A nanobody against a DUF551 domain-containing protein

The target, a DUF551 domain-containing protein from unclassified Lactonifactor (possibly one domain of it), had the sequence: MKRARWCIASHWMIMYQRITFALDINIRISGIIGGKEMIMQYRCIESFEVDSYSDDGMLDVKERVEIVCGSIWERDNETNIIGAAVHLDNPETTEWLEIPNEDLEKYFEPLN

The starting binder, a 112-residue nanobody, was: EVQLVESGGGLVQAGGSLRLSCVASGIITYNNRMAWYRQPPGNERDWVATIYRYYTRYADSVKGRFTVSRDNAKNTLYLQMNSLEPEDTATYYCWDYNRKIWGQGTLVTVSS

Predicted complex (target, then binder):
């Protein structure tokens, strides 16, 4: 009953995003390997829409944003712009997403 | 208590360049989310640019002209401003999303 199988039908786009992301992260993680922090990573498994917010936390009432199945996101446990439980950043597009925990569980799978 | 201190503002001719600095009195790491905002005279404070890890984001009005960067060894955030226009006239503020603190601001005046 997850729509993840349909995301995986776009397999080449997901694989490309993952390879590009892994290369960028490998360069940065090689400087962090001696540290204690791991970047938690997620893949969107079902597309959904959210309200659009600016970086100052103001709602753009005229715009909705689609979170695309297959997109890769990194969790930031320390930033909260609009008050949701989970903050994610997309390393490819630089967009951010804040969602409640139940939406993280519903629309995403951990990669690490 | 960590403080942010901006500098590098001044009077510049249209088409010119300036580099702003924001020095933090505390440690800035790769995981700190930092931004530049600006407040034109008589107007609201507007988001300009954000830096977090290797991500940078820019307001549409400054894309291609402004570059945000930082030197974590010096606890300093930079804003390189090129091709300045009179509409860029504002007080520029440094913002730390993690600590939720503002700097005091530095005035940039662009004359035609």
């Amino acid at each position: 009953m997850k729509r993840a199988r349909w995301c995986i039908a776009s397999h080449w786009m997901i694989m490309y995003q993952r390879i590009t992301f892994a290369l960028d992260i490998n360069i940065r993680i090689s400087g962090i390997i001696g540290g204690k922090e791991m970047i938690m990573q997620y893949r969107c498994i079902e597309s959904f829409e959210v309200d659009s917010y600016s970086d100052d936390g103001m709602l753009d009432v005229k715009e909705r944003v689609e979170i695309v199945c297959g997109s890769i996101w990194e969790r930031d446990n320390e930033t909260n712009i609009i008050g949701a439980a989970v903050h994610l950043d997309n390393p490819e597009t630089t967009e951010w997403l804040e969602i409640p925990n139940e939406d993280l569980e519903k629309y995403f799978e951990p990669l690490n | 208590e960590v403080q942010l201190v901006e500098s590098g503002g001044g009077l510049v001719q249209a088409g010119g360049s300036l580099r702003l600095s924001c020095v933090a009195s505390g440690i800035i790491t790769y995981n700190n989310r930092m931004a530049w905002y600006r407040q034109p005279p008589g107007n609201e404070r507007d988001w300009v640019a954000t830096i977090y890890r290797y991500y940078t984001r820019y307001a549409d009005s400054v894309k291609g002209r402004f570059t945000v960067s930082r030197d974590n060894a010096k606890n300093t955030l930079y804003l390189q401003m090129n091709s300045l226009e009179p509409e860029d006239t504002a007080t520029y503020y440094c913002w730390d999303y993690n600590r939720k603190i503002w700097g005091q601001g530095t005035l940039v005046t662009v004359s035609s």

The target site was strongly acidic. Its strands supplied Glu74, Asp89 and Trp96, and its loops supplied Ser54 to Asp56, Asp76, Thr79 to Ile81, and Asn90 to Glu95. The binder approached it with all three complementarity-determining regions (CDRs) and part of its framework.

Every structure and outcome here was computed, and none was measured. Residues are numbered sequentially along each chain, without an antibody numbering scheme. Each step mutated the binder and was compared with the parent sequence, the best design up to that point.

Step 1. The CDR2 mutations p.Arg53Glu and p.Tyr54Asp were together predicted to be severely damaging. Arg53 had formed a salt bridge with target Glu74 and touched Ile39, while Tyr54 had hydrogen-bonded to Glu74 and rested against Arg28 and Pro91. The variant could not be placed reliably, plausibly because the new carboxylates repelled Glu74.

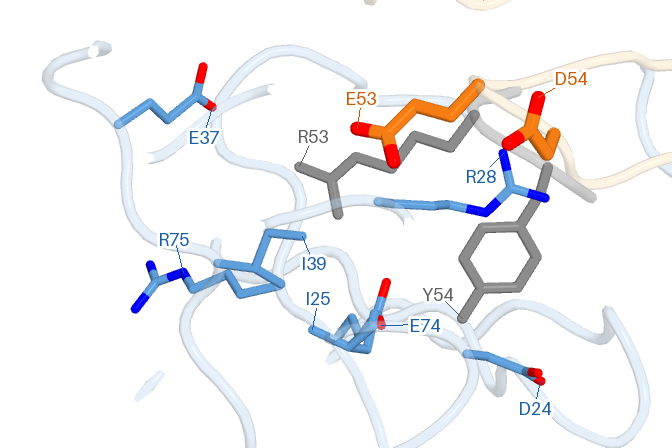
Mutations p.Arg53Glu and p.Tyr54Asp overlaid on the parent pose near target Arg28, Ile39 and Glu74, with old side chains gray, new ones orange and target residues blue. Here and below, any dashes link polar atoms that lie close in one sampled model; the text counts only contacts that most of the models share.

Step 2. In CDR1, p.Arg33Ser was predicted to be severely damaging. Arg33 had made salt bridges to target Asp76 and Asp89 and hydrogen bonds to Thr79 and His87. No dependable binding mode remained, presumably because serine had neither the charge nor the reach for this network.

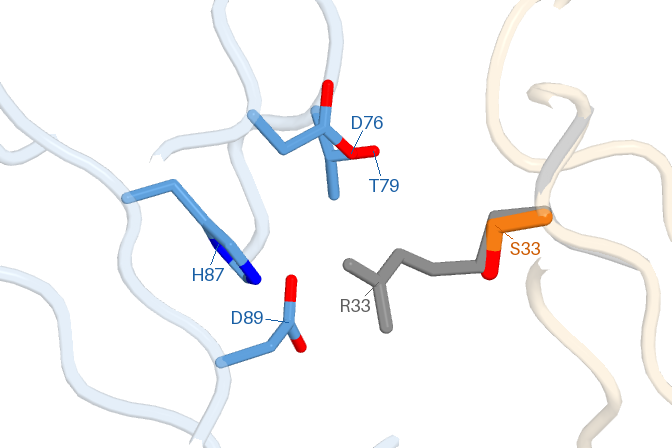
Mutation p.Arg33Ser overlaid on the parent pose beside target Asp76, Thr79, His87 and Asp89.

Step 3. For p.Arg57Leu in CDR2, the predicted effect was highly damaging. Arg57 had paired with target Asp55 and Glu95 and lain against Thr94. The variant's placement was uncertain, suggesting that a bulky side chain unable to hydrogen-bond suited these polar surroundings poorly.

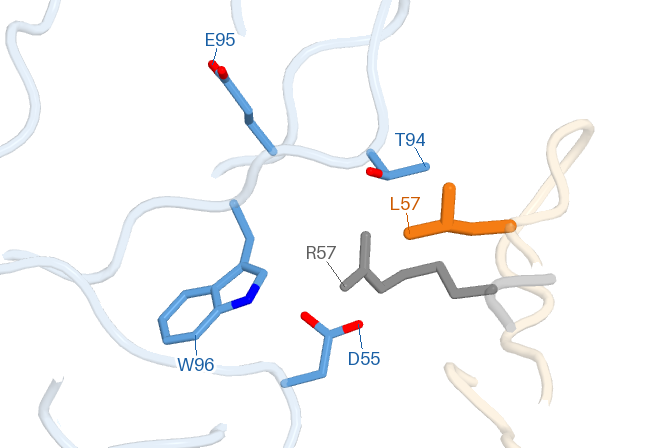
Mutation p.Arg57Leu near target Asp55, Thr94 and Glu95.

Step 4. Combining p.Arg33Asn with p.Lys100Gln in CDR3 was predicted to be severely damaging. Lys100 had only grazed target Asn80, whereas Arg33 had engaged Asp76 and Asp89. No convincing complex emerged. Loss of the arginine was the likelier cause, given step 2, although the mutations were not separated.

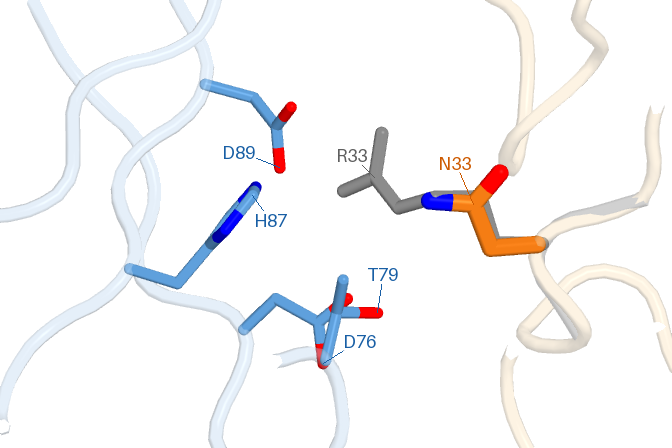
Mutation p.Arg33Asn overlaid on the parent pose beside target Asp76 and Asp89.

Step 5. The pair p.Tyr54Asn in CDR2 and p.Tyr97Val in CDR3 was predicted to be advantageous. Asn54 made no persistent contact, and Val97 kept the tyrosine's packing against target Ile81 but not its hydrogen bond to the Asp55 backbone. Binder Trp95 now bonded to that backbone, and binder Tyr37 gained hydrogen bonds to target Ser54 and the Asp56 backbone. The binder's Trp47 lost contact with Asp55, and its Arg53 with Glu74. Smaller side chains may have let the binder settle against the Ser54 to Asp56 loop, but neither mutation could be credited alone. This variant became the parent sequence.

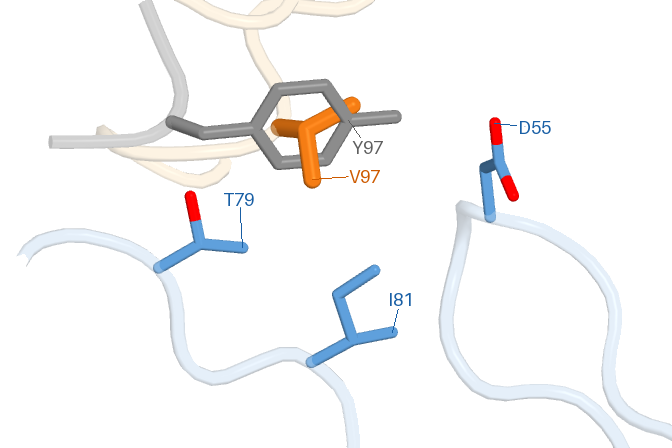
Mutation p.Tyr97Val beside target Asp55, Thr79 and Ile81.

Step 6. The mutation p.Arg33Tyr was predicted to be severely damaging. In the new parent, Arg33 still bridged target Asp76 and Asp89. Tyrosine offered length and a hydroxyl but no positive charge, which probably explained why the variant found no reliable position.

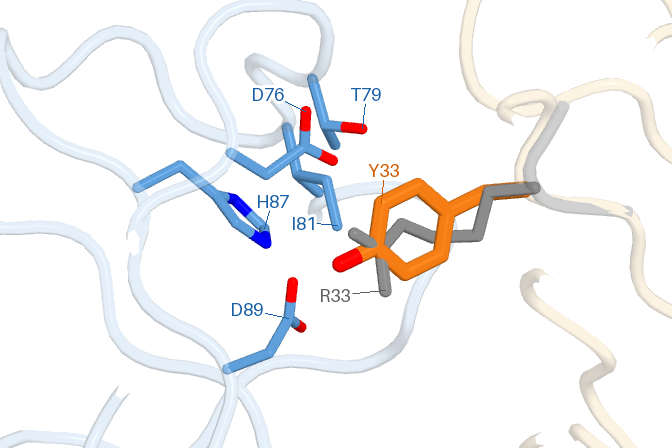
Mutation p.Arg33Tyr overlaid on the parent pose beside target Asp76, His87 and Asp89.

Step 7. Together, p.Thr50Ile and p.Tyr55Val in CDR2 were predicted to be damaging. Ile50 touched target Asp55 and Thr94 but lost the threonine's hydrogen bond to Asp55. Val55 lay against Thr93 and Thr94, giving up the tyrosine's contact with Pro91 and its hydrogen bond to Glu74. The binder shifted, moving its Arg33 from target Asp76 and Thr79 toward Thr94 and Trp96. Removing hydroxyls beside carboxylates may have outweighed the new packing.

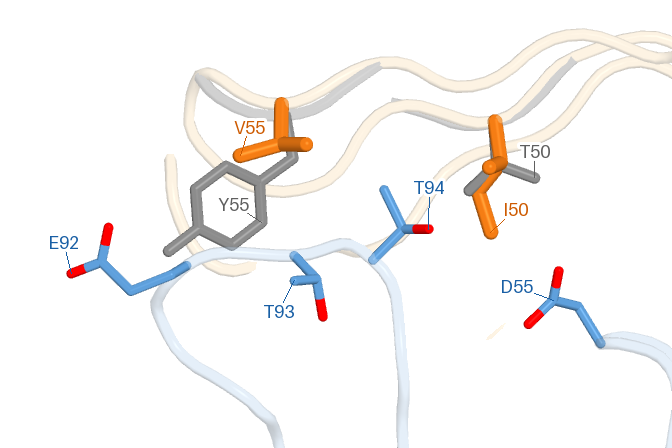
Mutations p.Thr50Ile and p.Tyr55Val near target Asp55, Thr93 and Thr94, with the parent overlaid on the new pose.

Step 8. A damaging effect was predicted for p.Asn31His in CDR1 with p.Tyr52His in CDR2. Position 31 remained marginal, brushing target Glu37 instead of Glu78. His52 preserved the hydrogen bond to target Asp76 but lost the packing against Asp89, so its smaller ring may have covered the surface less well.

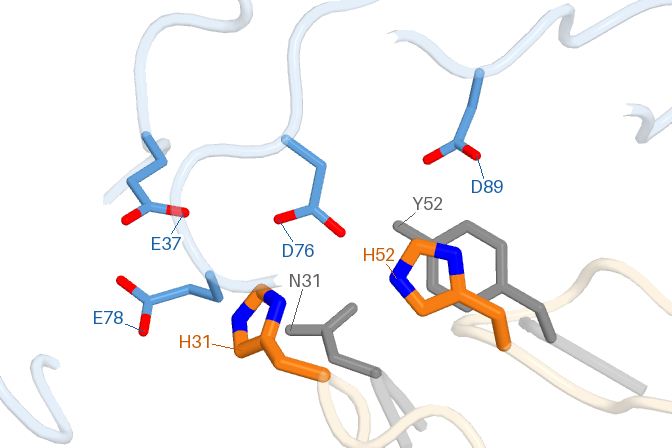
Mutations p.Asn31His and p.Tyr52His with target Glu37, Asp76, Glu78 and Asp89.

Step 9. On its own, p.Lys100Asn was predicted to be severely damaging. In this parent, Lys100 hydrogen-bonded to the backbone of target Asn80 and Ile81. The variant had no well-defined binding mode, perhaps because asparagine was too short to reach that loop and lacked a charge complementary to the acidic site.

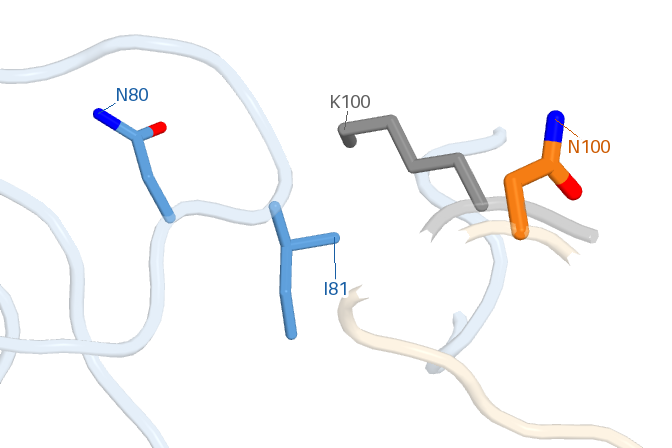
Mutation p.Lys100Asn beside target Asn80 and Ile81.

Step 10. The mutation p.Arg57Thr was predicted to be strongly advantageous. Arg57 had formed a salt bridge with target Asp55 and a hydrogen bond to the Thr94 backbone. Thr57 gave up the salt bridge but both hydrogen-bonded to Thr94 and nestled against it. The binder shifted so that its Arg33 left target Asp76 and Thr79 for the Thr94 backbone and Trp96, still paired with Asp89, and its Tyr52 also met Thr94. A similar shift had occurred in step 7, so movement alone was unlikely to explain the gain. A compact, polar side chain apparently fitted where leucine had not. This variant became the parent sequence.

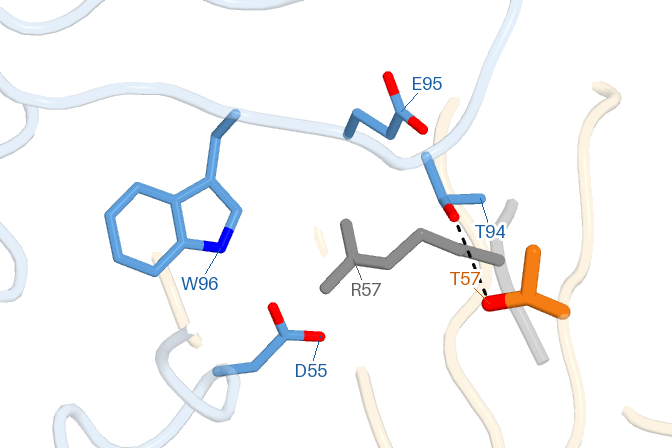
Mutation p.Arg57Thr near target Asp55, Thr94, Glu95 and Trp96.

Step 11. Truncation by p.Tyr52Ala was predicted to be severely damaging. The tyrosine ring had lain across target Asp89 and Thr94. A methyl group probably left a gap there, and the variant could not be positioned with confidence.

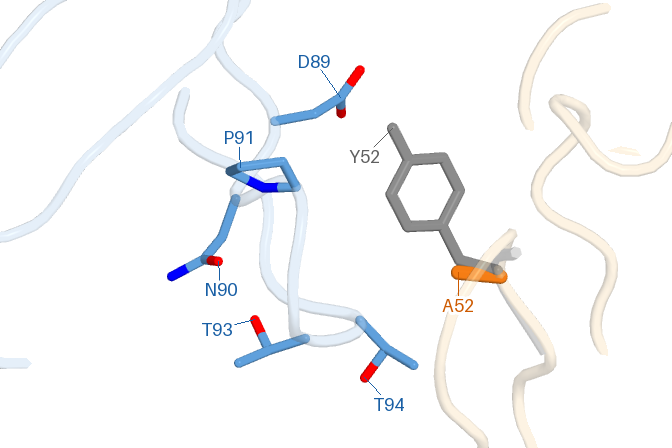
Mutation p.Tyr52Ala overlaid on the parent pose near target Asp89 and Thr94.

Step 12. Pairing p.Tyr55Thr with p.Val97Ile was predicted to be highly damaging. Tyr55 had rested on target Glu92 and Thr93; Thr55 bonded to the Glu92 backbone and touched Thr93 and Thr94. Ile97, like valine, contacted target Asp55 and Ile81. Elsewhere, binder Arg53 lost its hold on target Pro91, and binder Lys100 its packing against Ile81. These changes did not readily explain so large a penalty.

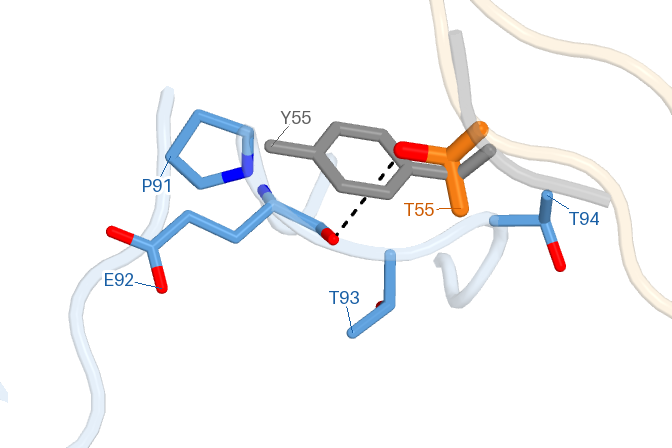
Mutation p.Tyr55Thr beside target Glu92, Thr93 and Thr94.

Step 13. For p.Tyr52Leu, the prediction was a damaging change. Leucine only skimmed target Asp89 and Thr94, which the ring had covered, and the binder again lost the contacts of Arg53 with target Pro91 and of Lys100 with the Ile81 side chain. The penalty was milder than with alanine, suggesting that bulk partly substituted for the ring.

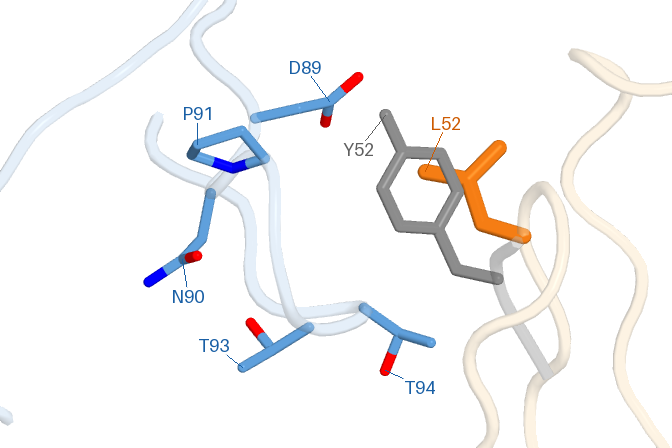
Mutation p.Tyr52Leu near target Asp89 and Thr94.

Step 14. The adjacent CDR2 mutations p.Tyr55Leu and p.Thr56Lys were predicted to be damaging. Leu55 kept the contacts with target Glu92 and Thr93, and position 56 still only grazed Thr94. Binder Tyr52 gained a hydrogen bond to target Asp89, but binder Arg53 and Lys100 lost their packing against Pro91 and Ile81, respectively. The cost may therefore have been indirect.

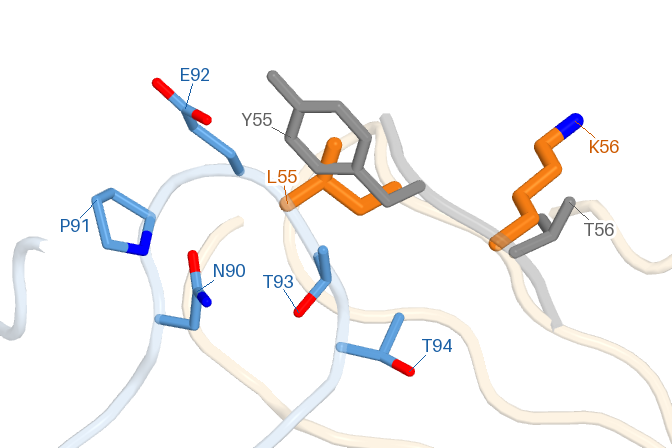
Mutations p.Tyr55Leu and p.Thr56Lys beside target Glu92, Thr93 and Thr94.

Step 15. Introducing p.Tyr55Glu was predicted to be severely damaging. A carboxylate replaced the ring that had lain against target Glu92 and Thr93. Repulsion from Glu92, added to the loss of packing, could explain why no credible complex was obtained.

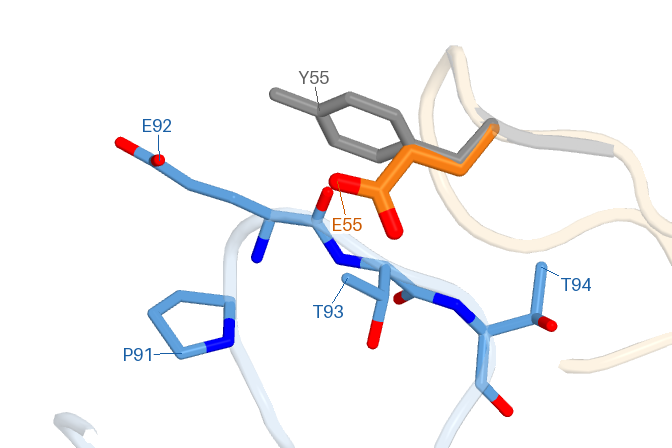
Mutation p.Tyr55Glu overlaid on the parent pose beside target Glu92 and Thr93.

Step 16. The substitution p.Arg33Trp was predicted to be severely damaging. Arg33 now paired with target Asp89, bonded to the Thr94 backbone and leaned on Trp96. The tryptophan variant had no reliable placement. As with serine, asparagine and tyrosine, the missing positive charge was a likely cause.

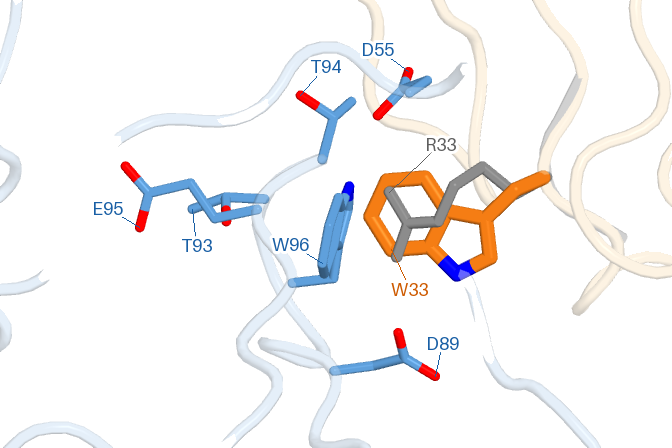
Mutation p.Arg33Trp overlaid on the parent pose near target Asp89, Thr94 and Trp96.

Step 17. A strongly damaging effect was predicted for p.Arg53Tyr with p.Thr57Ser. Ser57 reproduced the threonine's contacts with target Thr94. Tyr53, however, touched only target Arg28, abandoning the arginine's salt bridge to Glu74 and its packing and backbone hydrogen bond at Pro91. Binder Tyr52 gained a bond to target Asp89, and binder Lys100 lost its packing against Ile81. The contacts pointed to position 53, though neither mutation was tried alone.

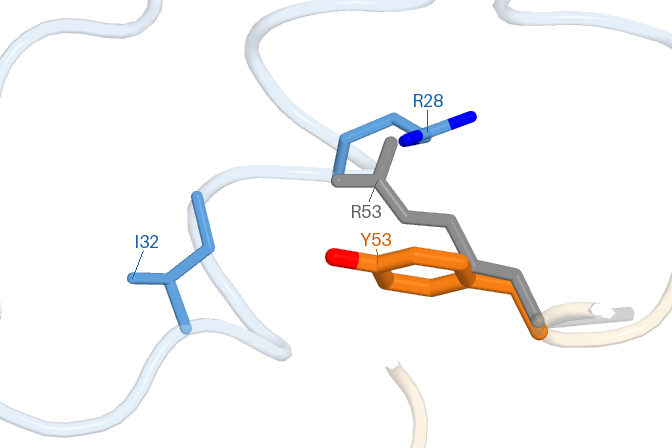
Mutation p.Arg53Tyr near target Arg28 and Ile32, with the parent overlaid on the new pose.

Step 18. The mutation p.Tyr52Thr was predicted to be severely damaging. As with alanine, the binding mode became uncertain. Threonine retained a hydroxyl but was probably too small to span target Asp89 and Thr94 as the ring had.

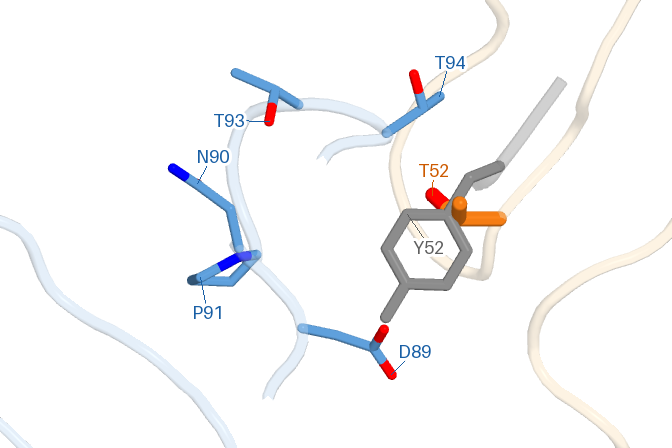
Mutation p.Tyr52Thr near target Asp89 and Thr94.

Step 19. The CDR2 pair p.Tyr55Arg and p.Tyr58Asp was predicted to be damaging. Arg55 kept the contacts with target Glu92 and Thr93 and added a salt bridge to Glu74 and hydrogen bonds to the Asn90 and Pro91 backbone. Position 58 made no lasting contact in either form. The binder shifted, and although its Thr57 gained a bond to the target Thr94 backbone, its Arg33 left Trp96, its Tyr52 left Thr94, and its Arg53 lost the bond to Pro91. Those losses, or the added negative charge, may have outweighed the new interactions.

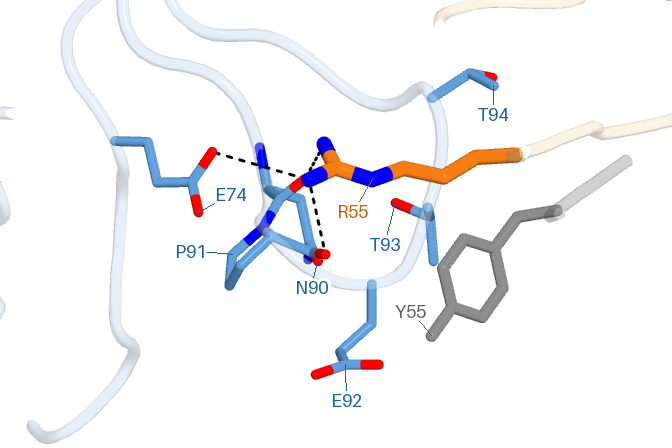
Mutation p.Tyr55Arg with target Glu74 and Asn90 to Thr94.

The best design was that of step 10, carrying p.Tyr54Asn, p.Arg57Thr and p.Tyr97Val. It was predicted to be far better than the start, with an interface modelled at moderate confidence.

Its sequence was: EVQLVESGGGLVQAGGSLRLSCVASGIITYNNRMAWYRQPPGNERDWVATIYRNYTTYADSVKGRFTVSRDNAKNTLYLQMNSLEPEDTATYYCWDVNRKIWGQGTLVTVSS

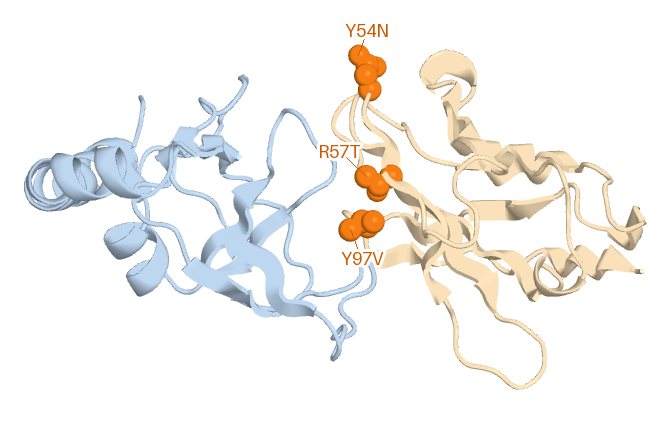
The final complex, with the target pale blue, the binder pale orange and the side chains that differ from the start shown as orange spheres.

Against this acidic site, the predictions favored long, basic binder side chains at particular positions: Arg33 facing target Asp89, Arg53 facing Glu74 and Pro91, and Lys100 reaching Asn80 and Ile81. The evidence was firmest for Arg33. They also favored tyrosine at binder position 52, across target Asp89 and Thr94, and at position 55, against Glu92 and Thr93. Position 57 did best with a small, polar threonine bonded to target Thr94.

On the other flank, binder Tyr37, Thr50, Trp95 and Trp102 met the target's Ser54 to Asp56 loop, and binder Asn98 bonded to Thr79, although none was tested singly. Val97, against target Asp55 and Ile81, was favored in combination with Asn54 in the binder. The predictions argued against replacing Arg33 or Lys100 with neutral residues, shrinking Tyr52, placing leucine at position 57, or adding carboxylates at the CDR2 tip, which faced target Glu74 and Glu92.